A phenylalanine on a surface loop is the landmark of this site on LppJ, a lipoprotein from Mycobacteriaceae. The site spans several strands and the loops around them, and the binder is an 81-residue miniprotein that meets it mainly with two helices.

The target sequence is: MFPHHEDPSATRQPPAPIETLSDEDTMKQVVDPARAIVETASLQDVSGGFGFEACNDQGDPPFRGRLEMGFRIPDDTEPEKYFKHIADTMVNQGVGWYDGPPPGKRLFGTVIHTDTVFAVIGQNPVAREDGYVHVLGECRNMADHSGEPSVNVTDKLIKQ

The starting binder is: MQVSKEQQEIVYEKVQEIVDYVKKNVSIKEPRIIIKVYLDGKLIFTVDFEGIDGNNDADYQYRQLASQLHFKFNEYLERQQ

This is the structural model for those sequences.
Amino acid sequence: MFPHHEDPSATRQPPAPIETLSDEDTMKQVVDPARAIVETASLQDVSGGFGFEACNDQGDPPFRGRLEMGFRIPDDTEPEKYFKHIADTMVNQGVGWYDGPPPGKRLFGTVIHTDTVFAVIGQNPVAREDGYVHVLGECRNMADHSGEPSVNVTDKLIKQ
Amino acid sequence: MQVSKEQQEIVYEKVQEIVDYVKKNVSIKEPRIIIKVYLDGKLIFTVDFEGIDGNNDADYQYRQLASQLHFKFNEYLERQQ
Repeated sequence: MFPHHEDPSATRQPPAPIETLSDEDTMKQVVDPARAIVETASLQDVSGGFGFEACNDQGDPPFRGRLEMGFRIPDDTEPEKYFKHIADTMVNQGVGWYDGPPPGKRLFGTVIHTDTVFAVIGQNPVAREDGYVHVLGECRNMADHSGEPSVNVTDKLIKQ
Repeated sequence: MQVSKEQQEIVYEKVQEIVDYVKKNVSIKEPRIIIKVYLDGKLIFTVDFEGIDGNNDADYQYRQLASQLHFKFNEYLERQQ
């Protein structure tokens, strides 16, 4: 064994307080990138909802924003290839999307991320003609949102 | 170190079973659906779904529930790797 497998004293101080995000900014943090995906990848038949999600199993702060949206997979396309096309489209735009999960996270599926959010793209298990995108933000909302329902944000995902 | 194909088939089947159950048992005035998933007696995740307010029909709501369940199952499995 050894002197240290870790140095708890180097991390014992509470992290410096991270600036909290307001409810509005928590929502914008995930809705704005989701809208960018819709527009840039030209997703069709989009609908979506926003909710606050506790970053723990207890339902306590901190919360992150969760944007979940559905879209139609083109009939003549392999779903996995289409999801990769969406991901590549966002990454190739050169505006801050990177391929894969954020550093230090392991996520299943087609994943892209920015400095503050990640998006997971996959096929809907009960409507195989549909894809989904889930955009998750930072755990920086400190209000108690336990039990709050998702809200429809389809109008915010579509420029109409 | 990824979720295996076999695990994916299980997740796929479980999501379908859960959503099918909800379709059959929530066709009336259920304003909120709380799904707690246990594995070996331990709570592994909760989905607290109250539907998306607005002009969406029930079929759309079930699709949203399905995608949330699918994500939560896979998030759990990735943590176990």

All structures and outcomes here are a structural model's predictions, plausible but untested by experiment. The landmark is target F108, and another target loop runs from N124 to R128. Mutations are always in the binder. Each trial is built on and compared with the template, meaning the best design so far.

What does Q8F/I52M/D53S do to the starting design? It scores about the same and is not kept. In the first helix, F8 only grazes target F108, which glutamine rested against. In a binder loop, M52 meets target N152 as isoleucine did, while S53 gives up an already faint contact.

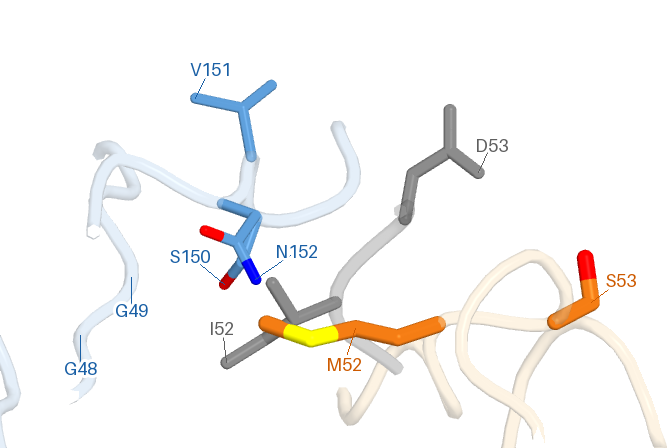
I52M/D53S near target G48, G49 and S150 to N152, with old side chains gray, new ones orange and target residues blue. Dashes in these pictures mark polar contacts in a single prediction; the text counts only contacts that most of the models share.

Does N56Y make a difference? The score is essentially unchanged, and so the template stays. Neither asparagine nor tyrosine at this loop position holds a steady contact with the target, which probably explains the indifference.

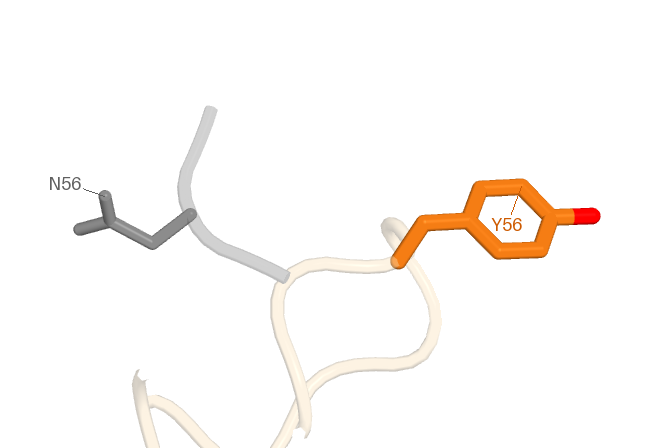
N56Y, with the old binder laid onto the new pose and no target residue close enough to draw.

How does V3L/S67Y/F71L fare? It is far inferior by the score and is dropped. In the template, loop residue V3 touches target F108. On the second helix, S67 lies against target Y132 and hydrogen-bonds to target H134, while F71 covers target V120, H134 and L136. The variant cannot be placed reliably. Tyrosine may crowd the space serine fits, and leucine may underfill the ring's patch, but the effects cannot be separated.

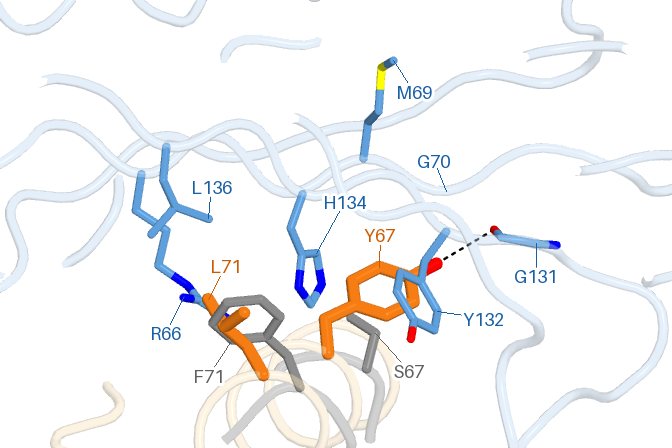
S67Y/F71L, with target residues including R66, Y132, H134 and L136.

What follows from V3I/Y60T/E78Q? The result is roughly a tie, leaving the template in place. I3 preserves the contact with target F108. On the second helix, T60 loses tyrosine's hydrogen bonds to target S47 and G48, and Q78 loses the salt bridge to target R106 while still lying against it. These polar links appear dispensable, at least in this combination.

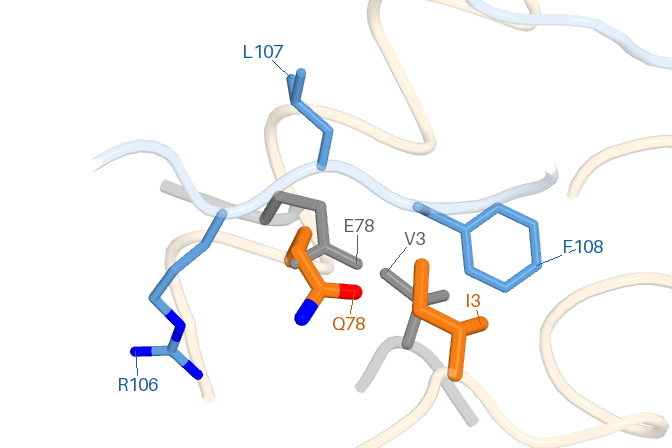
E78Q/V3I beside target R106, L107 and F108.

Does adding a charge with Q68E matter? By the score it hardly does, and the mutation is left behind. This second-helix glutamine hydrogen-bonds to the target's E68. Glutamate instead forms a salt bridge with target R66 but sits near the like charges of target E53 and E68, so attraction and repulsion may cancel.

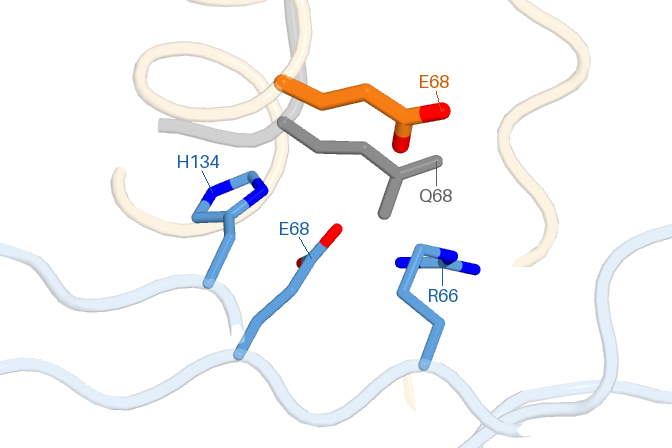
Q68E among target R66, E68 and H134.

What happens when Y12F removes a hydroxyl from the first helix? The variant is far superior by the score and becomes the template. Tyrosine lay against target P125 and R128, and phenylalanine keeps both while reaching target Q123 and N124. Elsewhere, binder R63 gains a salt bridge to target E129. Burying a hydroxyl without a good partner is costly, so a wholly nonpolar side chain plausibly settles more easily against this loop.

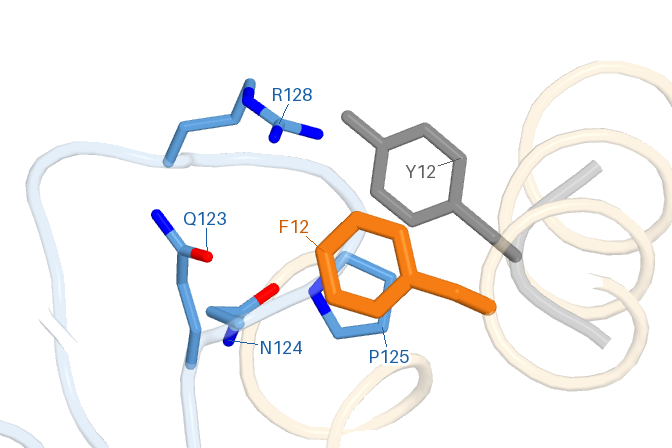
Y12F against target Q123, N124, P125 and R128.

How do the larger side chains of V11I/Y62W/A66H perform? They prove far inferior by the score and are discarded. Before the change, V11 on the first helix only brushes target F108. On the second, Y62 brushes target V126 and A66 sits directly against it. No dependable complex emerges afterward. Crowding at position 66 is a reasonable guess, though either companion mutation could contribute.

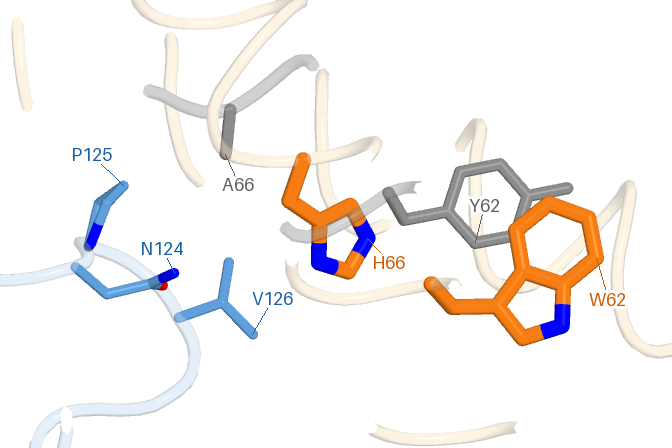
A66H/Y62W near target N124, P125 and V126.

What comes of Q64R on the second helix? Superior by the score, it is carried forward. Glutamine scarcely reached target E68, whereas arginine lies along it, forms a salt bridge with it and hydrogen-bonds to target S150. Binder R32, E50 and I52 also gain contacts on the target loop bearing S150. A long, positive side chain seems well suited to linking the acidic strand residue with that loop.

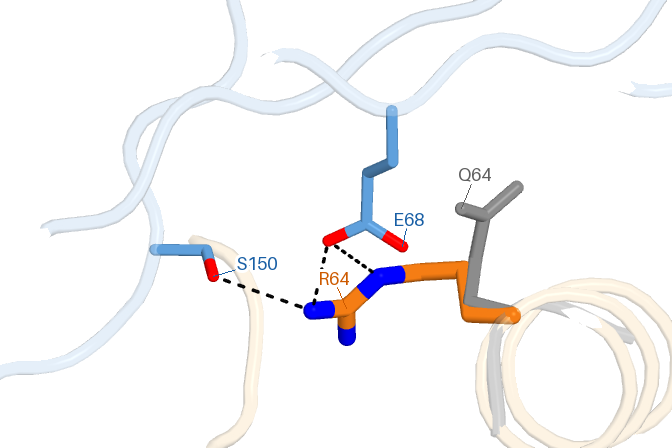
Q64R with target E68 and S150.

Where does E50K/R63K/N74L rank? It is superior by the score, and all three mutations enter the template. On the second strand, K50 keeps target G147 and E148 but leaves P149. On the second helix, K63 retains the salt bridge to target D130, and L74 stays against target F108 while losing asparagine's hydrogen bond to its backbone. Lysine near an acid and leucine beside an aromatic ring both make chemical sense, but no single mutation can take the credit.

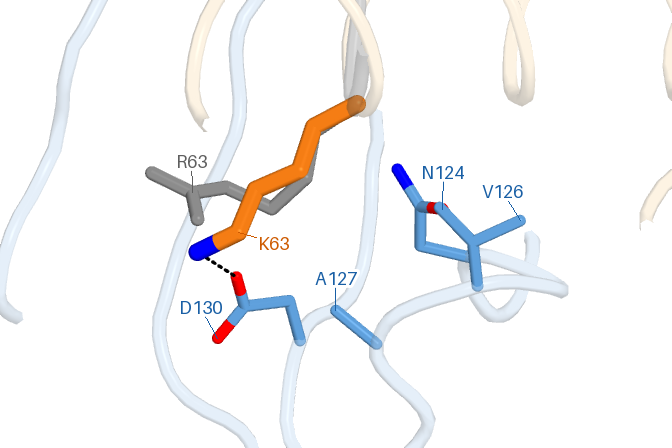
R63K beside target N124, V126, A127 and D130.

What is the effect of G51Y/Y62M/R64N? The score marks it as inferior, so the template stands. Loop residue G51 shared a backbone hydrogen bond with target S150, which Y51 lacks. N64 loses both the salt bridge to target E68 and the hydrogen bond to target S150, while position 62 remains marginal. Losing two ties to the same serine, along with the charge pair, probably contributes.

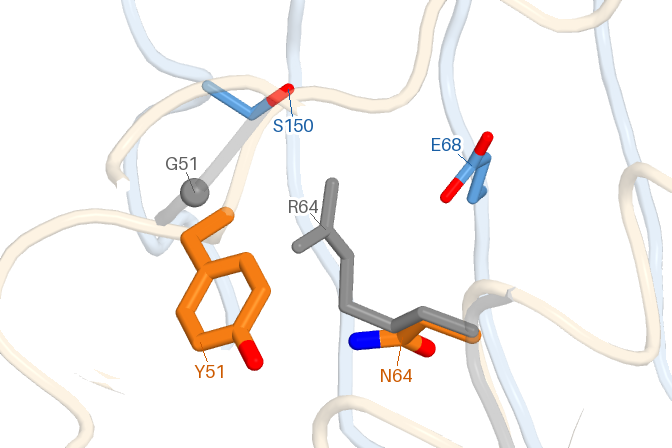
R64N/G51Y near target E68 and S150.

How does R64Y compare on its own? It is far inferior by the score, and arginine stays. Tyrosine touches target G48 and E68 and hydrogen-bonds to the target backbone at S47, G48 and E68. Yet the salt bridge and the bond to target S150 are gone, and binder R32 and I52 each lose a contact with that loop. New hydrogen bonds apparently do not replace what arginine provides.

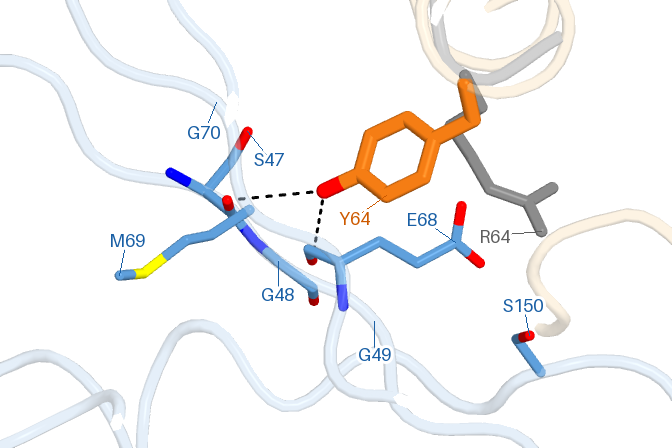
R64Y among target S47 to G49, E68 to G70 and S150.

Does E78M, late in the second helix, shift the score? It comes out about level and is not adopted. Methionine lies along target R106, L107 and F108 as glutamate did, with a hydrogen bond from its backbone to target R106 in place of the salt bridge. As with glutamine earlier, a negative charge here seems optional.

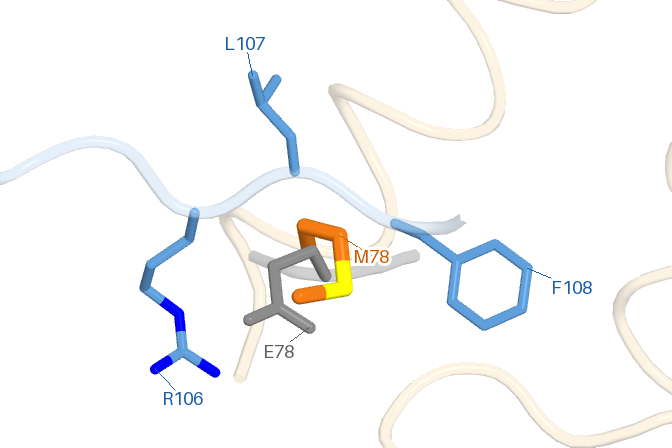
E78M alongside target R106, L107 and F108.

What about moving a side-chain branch with I52L? The two designs are about even, and the template keeps isoleucine. Both residues rest on target S150, V151 and N152, suggesting that this loop accepts either shape.

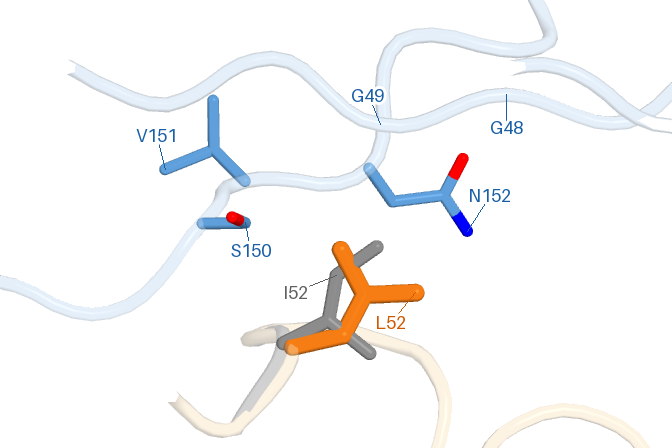
I52L near target G48, G49 and S150 to N152.

And how does Q16E/I52L/D53A do? It roughly matches the template, which is retained. In the first helix, E16 exchanges contact with target V126 for a salt bridge to target R128. L52 keeps its neighbours, and A53 holds the backbone hydrogen bond to target S150 but loses that to N152. Gains and losses may offset, or each may matter little.

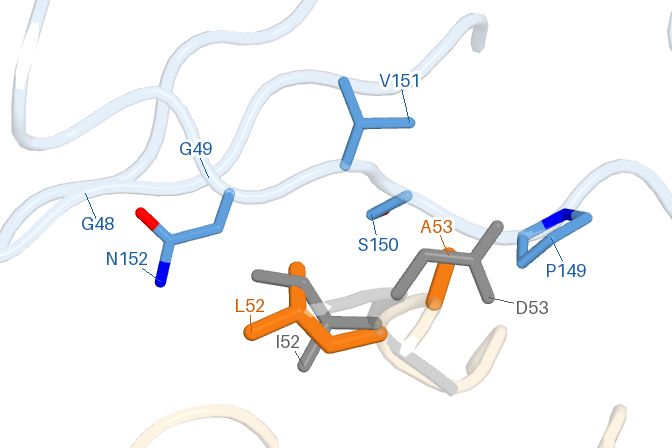
I52L/D53A with target G48, G49 and P149 to N152.

What does K63R/A66Q/L74E do to the design? By the score it is far inferior, and it is set aside. In the template these second-helix positions meet target D130, V126 and F108 respectively, but the variant has no trustworthy placement. Earlier templates accommodated R63, so suspicion falls on the added bulk at 66 or the charge at 74 beside an aromatic ring. Neither is tested alone.

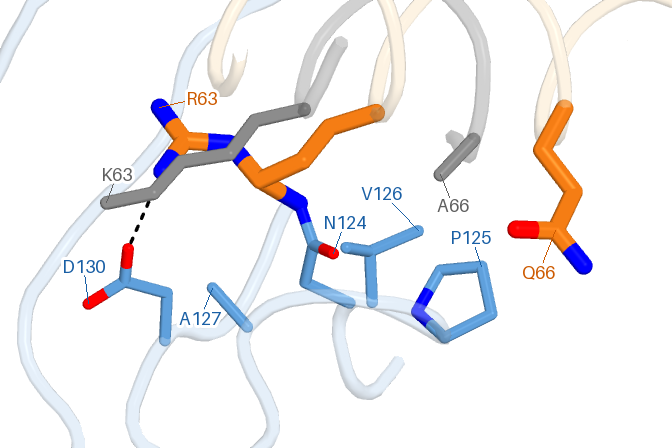
K63R/A66Q near target N124 to A127 and D130.

What happens if F12L replaces the ring with a branched chain? The score barely moves, and F12 remains. Leucine keeps target P125 and R128 but loses target Q123. Since leucine roughly equals phenylalanine, which far outranked tyrosine, nonpolar character probably matters more here than aromaticity or the extra reach.

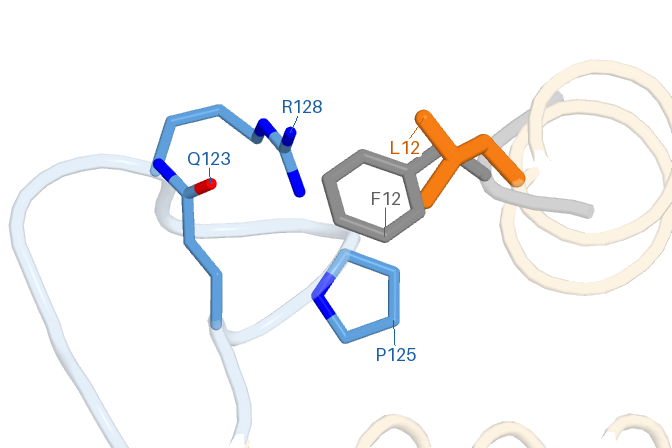
F12L against target Q123, P125 and R128.

How does Q16M/Y60L/Q81Y turn out? It is about equal by the score and is not taken up. M16 only skims target P125, V126 and R128, and L60 has little contact with target S47. At the binder's tail, Y81 stays on target F108 and adds a hydrogen bond from its backbone to target R106. Positions 16 and 60 again look tolerant.

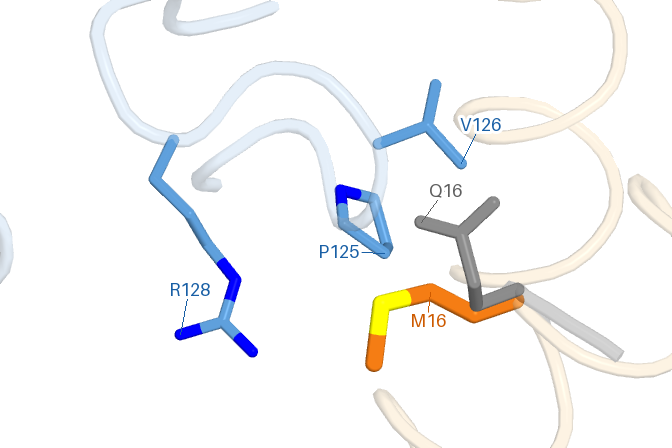
Q16M near target P125, V126 and R128.

The best design overall carries Y12F/E50K/R63K/Q64R/N74L. It is far superior to the start by the score, and its interface is predicted with confidence.

Its sequence is: MQVSKEQQEIVFEKVQEIVDYVKKNVSIKEPRIIIKVYLDGKLIFTVDFKGIDGNNDADYQYKRLASQLHFKFLEYLERQQ

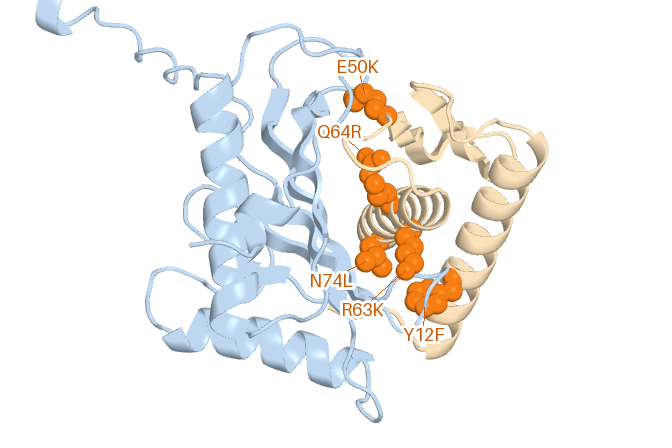
The whole final complex, with the target pale blue, the binder pale orange and side chains that differ from the start as orange spheres.

Against LppJ, the predictions most clearly favor two binder features. One is a nonpolar residue at 12, phenylalanine or leucine, against target P125 and R128. The other is arginine at 64, reaching target E68 and S150. Tyrosine is disfavored at both positions.

With less certainty, because the mutations came in groups, they favor K50, K63 and L74 together, facing target E148, D130 and F108. They also favor keeping small residues at 66 and 67, phenylalanine at 71 over the target's hydrophobic strand residues, and glycine at 51 for backbone pairing with target S150. Bulk at 51, 66 or 67 and an acid at 74 are best avoided. Binder positions 16, 52, 53, 56, 60, 68 and 78 appear more forgiving, and an added salt bridge there need not improve predicted binding.